Biochemist: The starting design is an antibody Fv against a helix-turn-helix protein from Clostridium.

The target sequence is MSKIREIRIKSQLDTESACNKLGISKSMLYKIETGYRQPSKTLILKMSQLYQCTIEEIYKILGLVN

The starting design is VH: QVQLVQSGAEVKKPGSSVKVSCKASGGSISSYLISWVRQAPGQGLEWMGWIYPKYDLINYAQKFQGRVIITADESSNTAYMELNSLKSEDTAVYYCAKLAYYSSFDSSGGYTYYMRIWGQGTMVTVSS VL: DIVLTQTPLSLPVSLGDQASISCRSSQSLLYNNGNNNLHWYLQKPGQSPKLLIYKASNRDSGVPDRFSGSGSGTDFTLKISRVEAEDLGVYFCSQTGENLRITFGAGTKLELK

Predicted structure:
Amino acid sequence: MSKIREIRIKSQLDTESACNKLGISKSMLYKIETGYRQPSKTLILKMSQLYQCTIEEIYKILGLVN
Amino acid sequence: QVQLVQSGAEVKKPGSSVKVSCKASGGSISSYLISWVRQAPGQGLEWMGWIYPKYDLINYAQKFQGRVIITADESSNTAYMELNSLKSEDTAVYYCAKLAYYSSFDSSGGYTYYMRIWGQGTMVTVSS
Amino acid sequence: DIVLTQTPLSLPVSLGDQASISCRSSQSLLYNNGNNNLHWYLQKPGQSPKLLIYKASNRDSGVPDRFSGSGSGTDFTLKISRVEAEDLGVYFCSQTGENLRITFGAGTKLELK
């Protein structure tokens, strides 16, 4: 299980709820959680607030920075 | 200790621009999430936007989209807010503030952002 | 954007009184992890705003325990158990929700009768 998916589950969000709040499809959420797609900057901000993680932590979890 | 020191008061004519500076100490401006907030005389606080230089992130309040430009200069450790096409209703004190968050050791759990460190404010007066 | 409605806008008190300030949000600020992204600031005359309470109920460092925050979801309250002269000023609620887009309540002026 990817770390970003673990954080979503820890936030008590199923795929349907997360997709609704993030404004993305289930397919897009899967691609982001498996690393197939890089989220947009706007989506990173939404994930930070929805998952209650810092912007820096979201970037690190997604492997976008060191 | 983190401190934010802003440029001095300015008097401007309608239609001109103003650029307020916010110099950081105690750390690198590139690592800070810097927000700009204004307050018209006798009025409440109004968020204008923020910049997070490390991640090349900028966000503007809808009211100011197209008129405000927020930048940061790492070499001078300074953030800037430029407001164009000034009107009399832009007369206000302009603040910069650093957003902060708590570490994972915070007993309240989770992370969120709030403005802990504020600059002293810069009065901008727009009059004909 | 999320609208925050503060009541009252002016709160005249005597020193030693208990004071209570309300903030109502146009949409829930409660996240599934139990966090409420609602913060309180005090602006004393001639000064910059200062953080008092973060995440609805947590006092910032150095804030006296006579300040307490409560509430969840859409309804929040700031209480001062015994008002001191240094507590006078304007209190703002603020939220940092959706996309880190920040909004403020209109403010509550705590002033002497």

How does it sit on the target?

Structural biologist: Every structure and binding outcome here is computed by a prediction model, with nothing measured. H: and L: mark the binder's heavy and light chains, residues without a prefix are the target's, and numbering is sequential along each chain.

CDR-H2 lies against a helical surface. H:Trp50 rests on Leu45, while H:Tyr52, H:Tyr55 and H:Leu57 gather around Ile55. Salt bridges join H:Lys54 to Glu56 and H:Asp56 to Lys41. The CDR-H3 residues H:Tyr101, H:Tyr111 and H:Tyr113 cover the loop from Gln52 to Thr54. CDR-L1 meets Gln49, Gln52, Ser11 and Gln12, and CDR-L3 reaches Lys46, Gln49 and Ile55. This is our working design until a variant improves on it.

Biochemist: Is the H:L57P/L:L100I variant better, worse or the same for binding?

Structural biologist: Far worse in the prediction, so neither swap is kept. H:Leu57 normally lies against Lys41 and Ile55, and L:Leu100 against Gln49 and Ile55. The variant cannot be placed reliably, so I have no new contacts to compare. Proline is the likelier culprit, since it restricts the CDR-H2 backbone and removes an amide hydrogen, whereas isoleucine only moves a branch point.

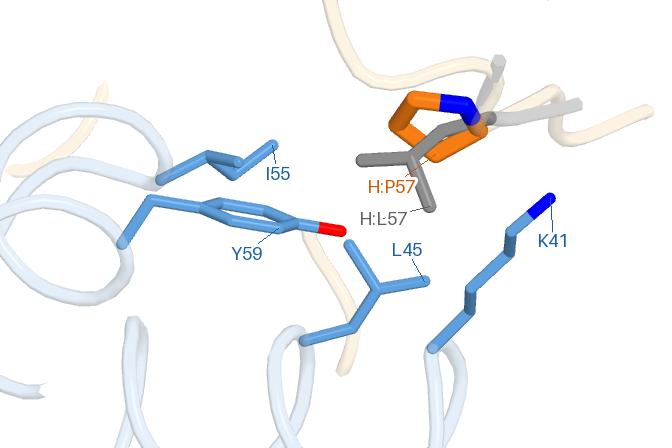
H:L57P is shown with the old side chain in gray, the new one in orange, and target Lys41, Leu45, Ile55 and Tyr59 in blue. These views use one predicted model apiece and draw its polar contacts as dashes; a bond that most other predictions lack is treated as absent in the text.

Biochemist: Could L:Y31L/L:N33D cost the binder some of its grip?

Structural biologist: No, the modelled grip stays about as before, and the working design stands. In CDR-L1, L:Leu31 keeps the tyrosine's contact with Gln52 but loses Gln49, and L:Asp33 gives up the asparagine's contact with Gln52. Elsewhere the Glu56 salt bridge and some CDR-H3 contacts disappear, while H:Tyr52 gains a hydrogen bond to Glu56, which may partly compensate.

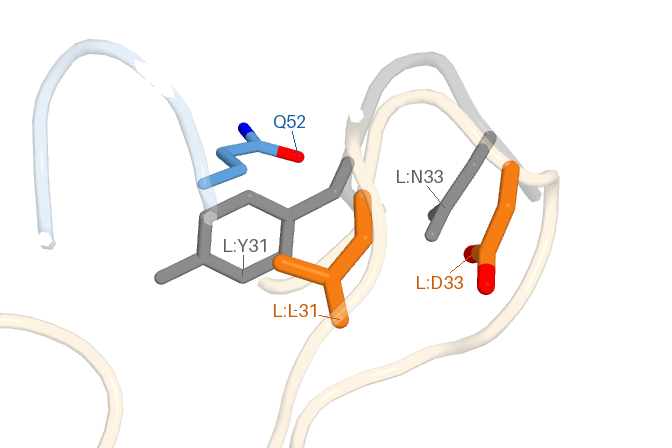
L:Y31L/L:N33D is shown beside target Gln52, with the old binder laid onto the new pose.

Biochemist: What would you expect H:Y55M/L:N35S to do to binding strength?

Structural biologist: Probably weaken it, according to the model, so we leave it aside. H:Tyr55 spreads its ring over Ile55, Glu56 and Tyr59, and L:Asn35 in CDR-L1 hydrogen-bonds to Gln52. Methionine is more flexible, and serine may be too short to make that bond. Without a dependable structure of the variant, either could be responsible.

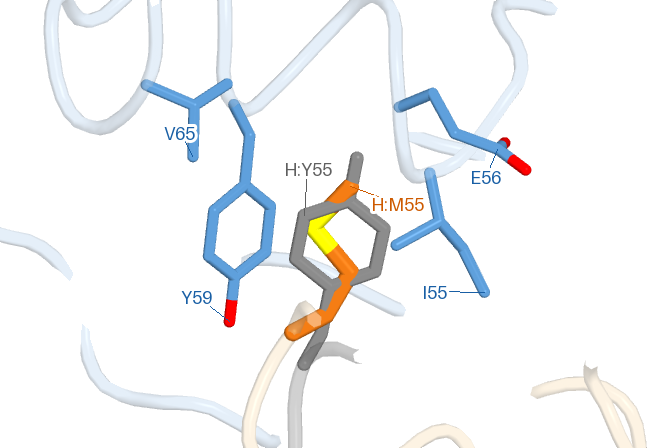
H:Y55M is shown with target Ile55, Glu56, Tyr59 and Val65.

Biochemist: Does H:F105Y/L:T96G make a better or a worse binder?

Structural biologist: Neither; it is predicted to stay comparable and is not carried forward. H:Phe105 in CDR-H3 has no lasting contact, whereas tyrosine lies against Lys3, Ile7, Glu57 and Ile61 and hydrogen-bonds to Lys3 and Glu57. In CDR-L3, glycine removes the threonine's faint touch on Gln49. Among other shifts, H:Tyr111 loses its backbone bond with Gln52 and H:Tyr113 its packing on Ile55, so gains at the edge may be offset at the centre.

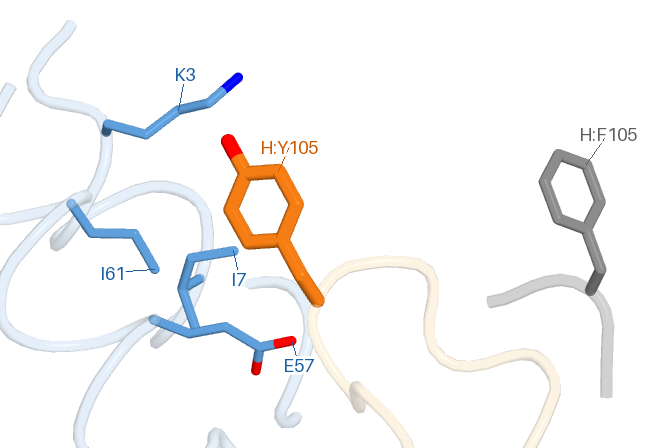
H:F105Y is shown with target Lys3, Ile7, Glu57 and Ile61, with the old binder superimposed on the new pose.

Biochemist: How does H:W50V/L:Y31D compare with the working design?

Structural biologist: Its computed binding is far worse, so we drop it. No trustworthy pose emerges, leaving only inference. Valine probably cannot fill the space that H:Trp50 occupies against Leu45. Aspartate puts a short, charged group where L:Tyr31 covers Gln49 and Gln52, and neither glutamine offers an opposite charge.

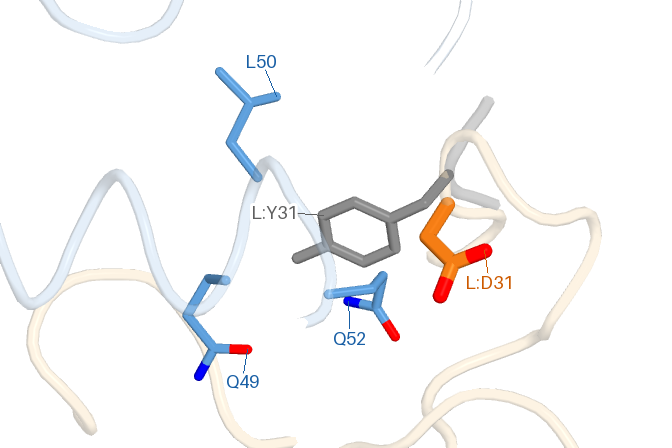
L:Y31D is shown beside target Gln49, Leu50 and Gln52.

Biochemist: Could H:D56S/L:N32L loosen the grip?

Structural biologist: No, the predicted grip is much the same, and we keep the working design. H:Ser56 loses the aspartate's salt bridge to Lys41 but retains the backbone hydrogen bond, suggesting that the charge is dispensable. In CDR-L1, L:Asn32 bonds to the backbone of Ser11 and Gln12, and leucine trades those bonds for hydrophobic contact with Leu13.

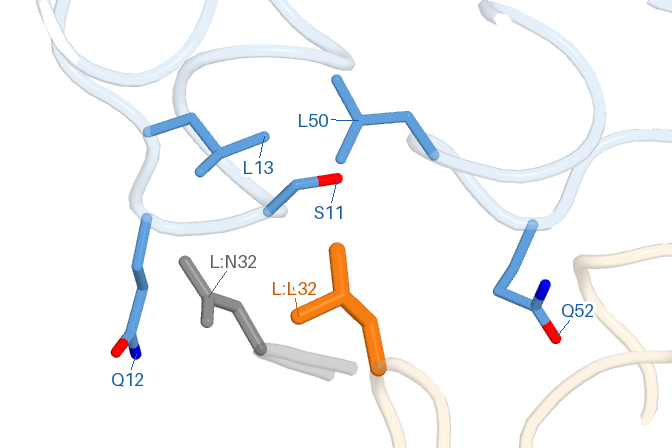
L:N32L is shown with target Ser11, Gln12, Leu13, Leu50 and Gln52.

Biochemist: What should H:A100D/H:M115L do to binding, if anything?

Structural biologist: Probably nothing, by the prediction, so neither swap stays. These CDR-H3 positions have no consistent contact with the target before or after. H:Tyr55 picks up a hydrogen bond to Glu56, without evident benefit.

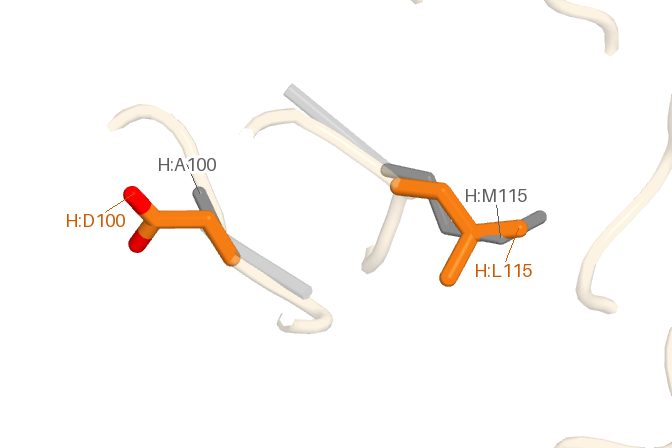
H:A100D/H:M115L is shown with no target residue near enough to draw.

Biochemist: Is the binder better or worse with H:Y55G/L:T96S?

Structural biologist: Neither; it is modelled as comparable, and the working design is unchanged. Glycine gives up the ring's contacts with Ile55, Glu56 and Tyr59 but makes a backbone hydrogen bond to Tyr59. L:Ser96 no longer grazes Gln49. The Glu56 salt bridge goes, while H:Trp50 settles against Ile55, and H:Leu33 and H:Tyr52 against Glu56. Those neighbours appear able to make up for the missing ring.

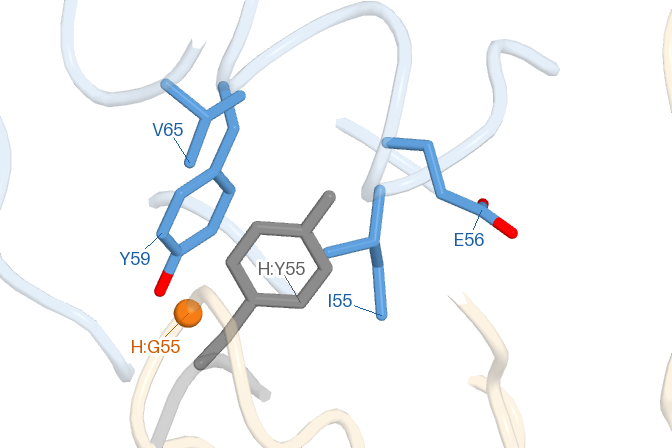
H:Y55G is shown beside target Ile55, Glu56, Tyr59 and Val65.

Biochemist: Is H:Y55F/H:L57A better, worse or the same?

Structural biologist: Worse in the model, and it is set aside. Its placement is too uncertain to give contacts. Phenylalanine preserves the ring that meets Ile55, Glu56 and Tyr59, while alanine removes most of the side chain reaching Lys41 and Ile55. Both variants that replace H:Leu57 so far fare badly, so I suspect that position needs hydrophobic bulk.

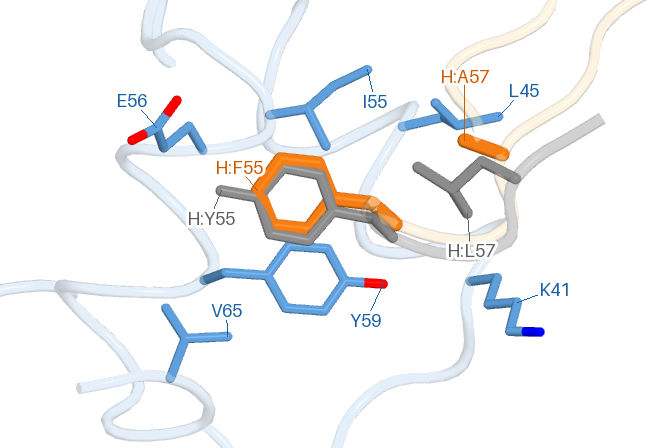
H:Y55F/H:L57A is shown with target Lys41, Leu45, Ile55, Glu56, Tyr59 and Val65.

Biochemist: Could H:W50Y/H:G110I cost some grip?

Structural biologist: Yes, the predicted grip loosens, so the working design stays. Tyrosine offers Leu45 a smaller ring than tryptophan does. H:Gly110 in CDR-H3 only brushes Gln52, and a branched side chain could crowd that spot or strain the loop. The model settles on no convincing arrangement, so both explanations remain open.

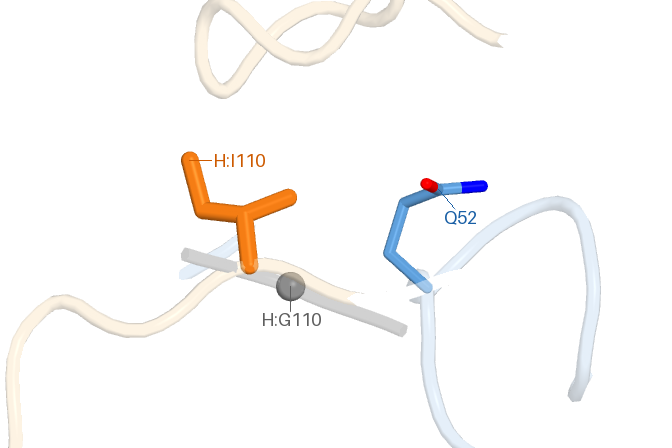
H:G110I is shown next to target Gln52.

Biochemist: What do you expect from H:Y55F/L:N37L?

Structural biologist: Probably stronger binding, by the prediction, and this becomes the working design. H:Phe55 keeps the tyrosine's contacts with Ile55, Glu56 and Tyr59 and adds Val65. In CDR-L1, L:Asn37 skims Gln49 and Gln52, while leucine skims only Gln52. A ring without a hydroxyl may suit the nonpolar Val65, but these small contact changes do not establish which swap helps. The result does point to alanine as the problem in H:Y55F/H:L57A.

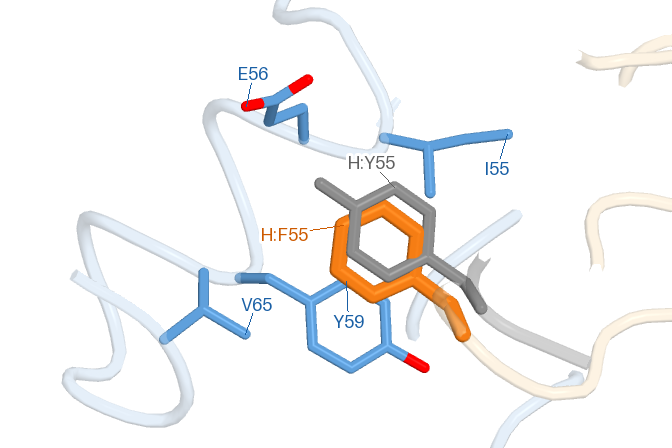
H:Y55F is shown among target Ile55, Glu56, Tyr59 and Val65.

Biochemist: Does H:Y52V/H:Y113F turn that into a better or a worse binder?

Structural biologist: A far worse binder, as computed, so both tyrosines stay. H:Tyr52 leans on Ile55, and H:Tyr113 covers Thr54 and Ile55 while hydrogen-bonding to the Ile55 backbone. Valine has less reach, and phenylalanine lacks the hydroxyl for such a bond. There is no reliable new pose, but I infer that either or both undermine the hold around Ile55.

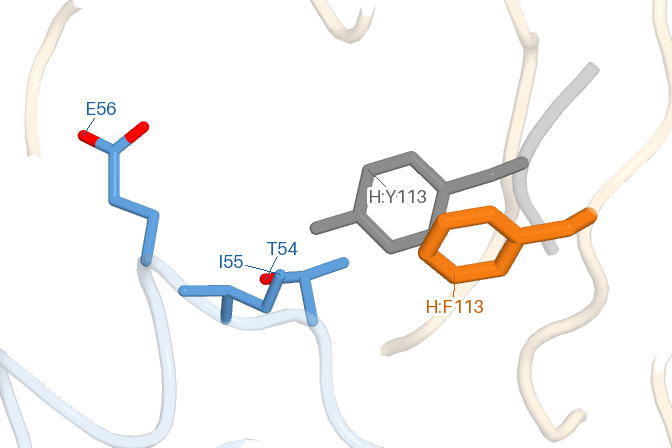
H:Y113F is shown with target Thr54, Ile55 and Glu56.

Biochemist: Is H:L57I/L:N32F better than the working design, worse or the same?

Structural biologist: Better in the prediction, and both swaps are carried forward. H:Ile57 stays against Lys41 and exchanges Ile55 for Leu45, preserving hydrophobic bulk in a different shape. L:Phe32 gives up the asparagine's bond to the Ser11 backbone and lies against Ser11, Tyr51 and Gln52. H:Tyr111 also gains contact with Gln49. The broad ring may cover its patch better than a small amide, though the swaps cannot be credited separately.

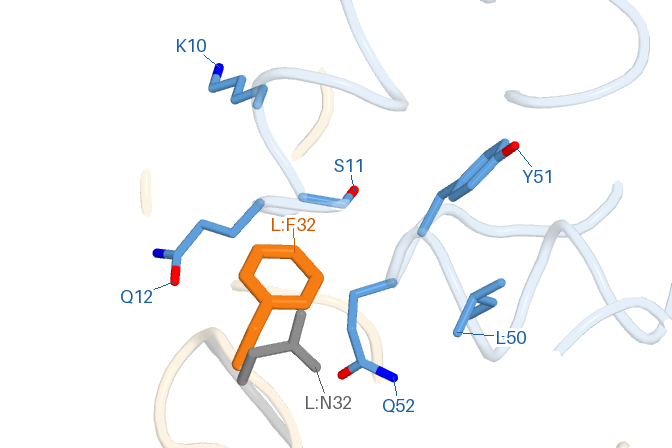
L:N32F is shown with target Lys10, Ser11, Gln12, Leu50, Tyr51 and Gln52.

Biochemist: Might L:T96Y/L:L100I weaken its grip?

Structural biologist: No, the modelled grip tightens, giving a new working design. Where threonine hardly reaches Gln49, L:Tyr96 rests against it and makes a backbone hydrogen bond. L:Leu100 by now only grazes Gln49 and Ile55, whereas isoleucine sits on Leu45 and Lys46. L:Tyr31 and L:Gly97 lose their bonds to Gln49, but H:Asn59 gains packing on Leu45, H:Tyr113 on Ile55 and L:Phe32 on Gln12. Together the swaps seem to seat CDR-L3 more snugly on the helix.

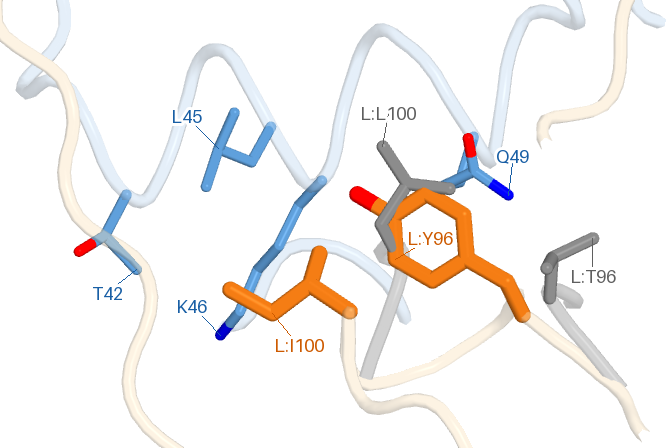
L:T96Y/L:L100I is shown with target Thr42, Leu45, Lys46 and Gln49, with the old binder laid onto the new pose.

Biochemist: What would H:Y101S/L:F32L do to binding strength?

Structural biologist: Probably weaken it, going by the model, so we keep both rings. H:Tyr101 rests on Thr54, which serine scarcely reaches. L:Phe32 spans Lys10, Ser11, Gln12, Tyr51 and Gln52, while leucine meets only Leu50. Bonds around Gln49 rearrange too, and the heavy chain loses contacts with Leu45 and Tyr59. Reduced aromatic coverage at either site is a plausible cause.

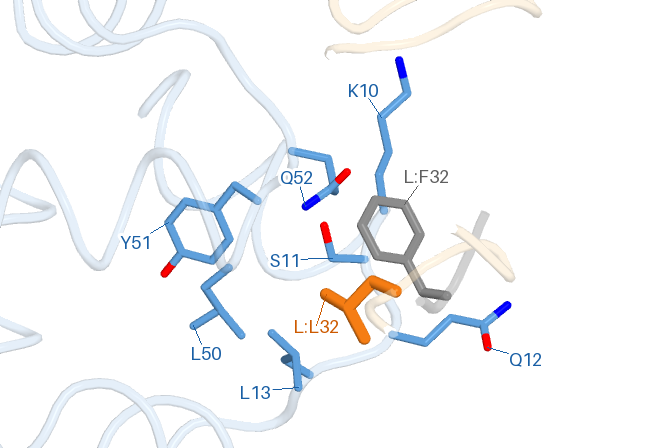
L:F32L is shown with target Lys10, Ser11, Gln12, Leu13, Leu50, Tyr51 and Gln52.

Biochemist: Does H:L33I/H:S107F give a better or a worse binder?

Structural biologist: Neither; predicted binding stays comparable, and the swaps are not adopted. H:Ile33 in CDR-H1 brushes Ile55 just as leucine does. In CDR-H3, H:Ser107 has no stable contact, while phenylalanine reaches Glu57 and Ile61. The contacts do not explain why this brings no gain.

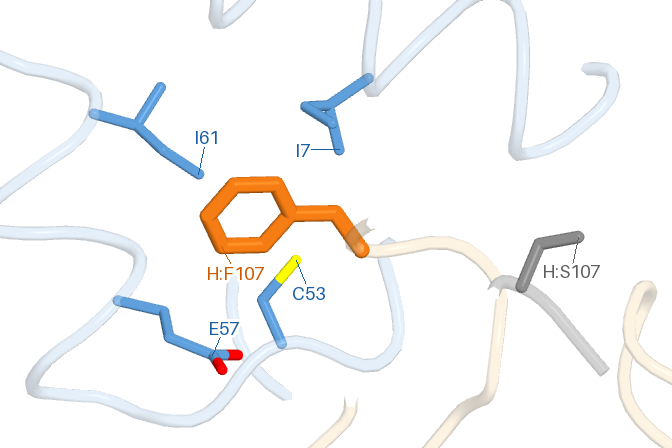
H:S107F is shown with target Ile7, Cys53, Glu57 and Ile61, with the old binder superimposed on the new pose.

Biochemist: Which design comes out best overall?

Structural biologist: The one carrying H:Y55F/H:L57I/L:N32F/L:N37L/L:T96Y/L:L100I. It is predicted to bind far better than the start, with a confidently modelled interface.

Its sequence is VH: QVQLVQSGAEVKKPGSSVKVSCKASGGSISSYLISWVRQAPGQGLEWMGWIYPKFDIINYAQKFQGRVIITADESSNTAYMELNSLKSEDTAVYYCAKLAYYSSFDSSGGYTYYMRIWGQGTMVTVSS VL: DIVLTQTPLSLPVSLGDQASISCRSSQSLLYFNGNNLLHWYLQKPGQSPKLLIYKASNRDSGVPDRFSGSGSGTDFTLKISRVEAEDLGVYFCSQYGENIRITFGAGTKLELK

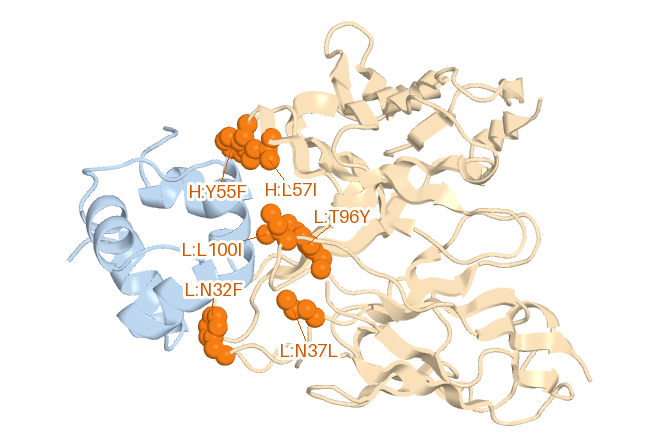
The whole final complex is shown with the target in pale blue, the binder in pale orange, and side chains that differ from the start as orange spheres.

Biochemist: What does this target want from a binder?

Structural biologist: The predictions favor aromatic and hydrophobic cover over Leu45, Ile55 and the loop from Gln52 to Thr54. That means keeping H:Trp50, H:Tyr52, H:Tyr101, H:Tyr111 and H:Tyr113, including the last one's bond to the Ile55 backbone. Around this core they favor branched aliphatic side chains, with H:Ile57 and L:Ile100 beside Leu45 and L:Leu37 on Gln52. They also favor rings, with H:Phe55 near Tyr59 and Val65, L:Phe32 between Ser11 and Tyr51, and L:Tyr96 on Gln49. Because the swaps come in pairs, each individual preference is an inference.

They argue against shrinking the core aromatics, replacing H:Leu57 with proline or alanine, and possibly putting a charge in place of L:Tyr31. Either salt bridge can go with little apparent cost, and extra contacts out toward Glu57 and Ile61 bring no predicted gain.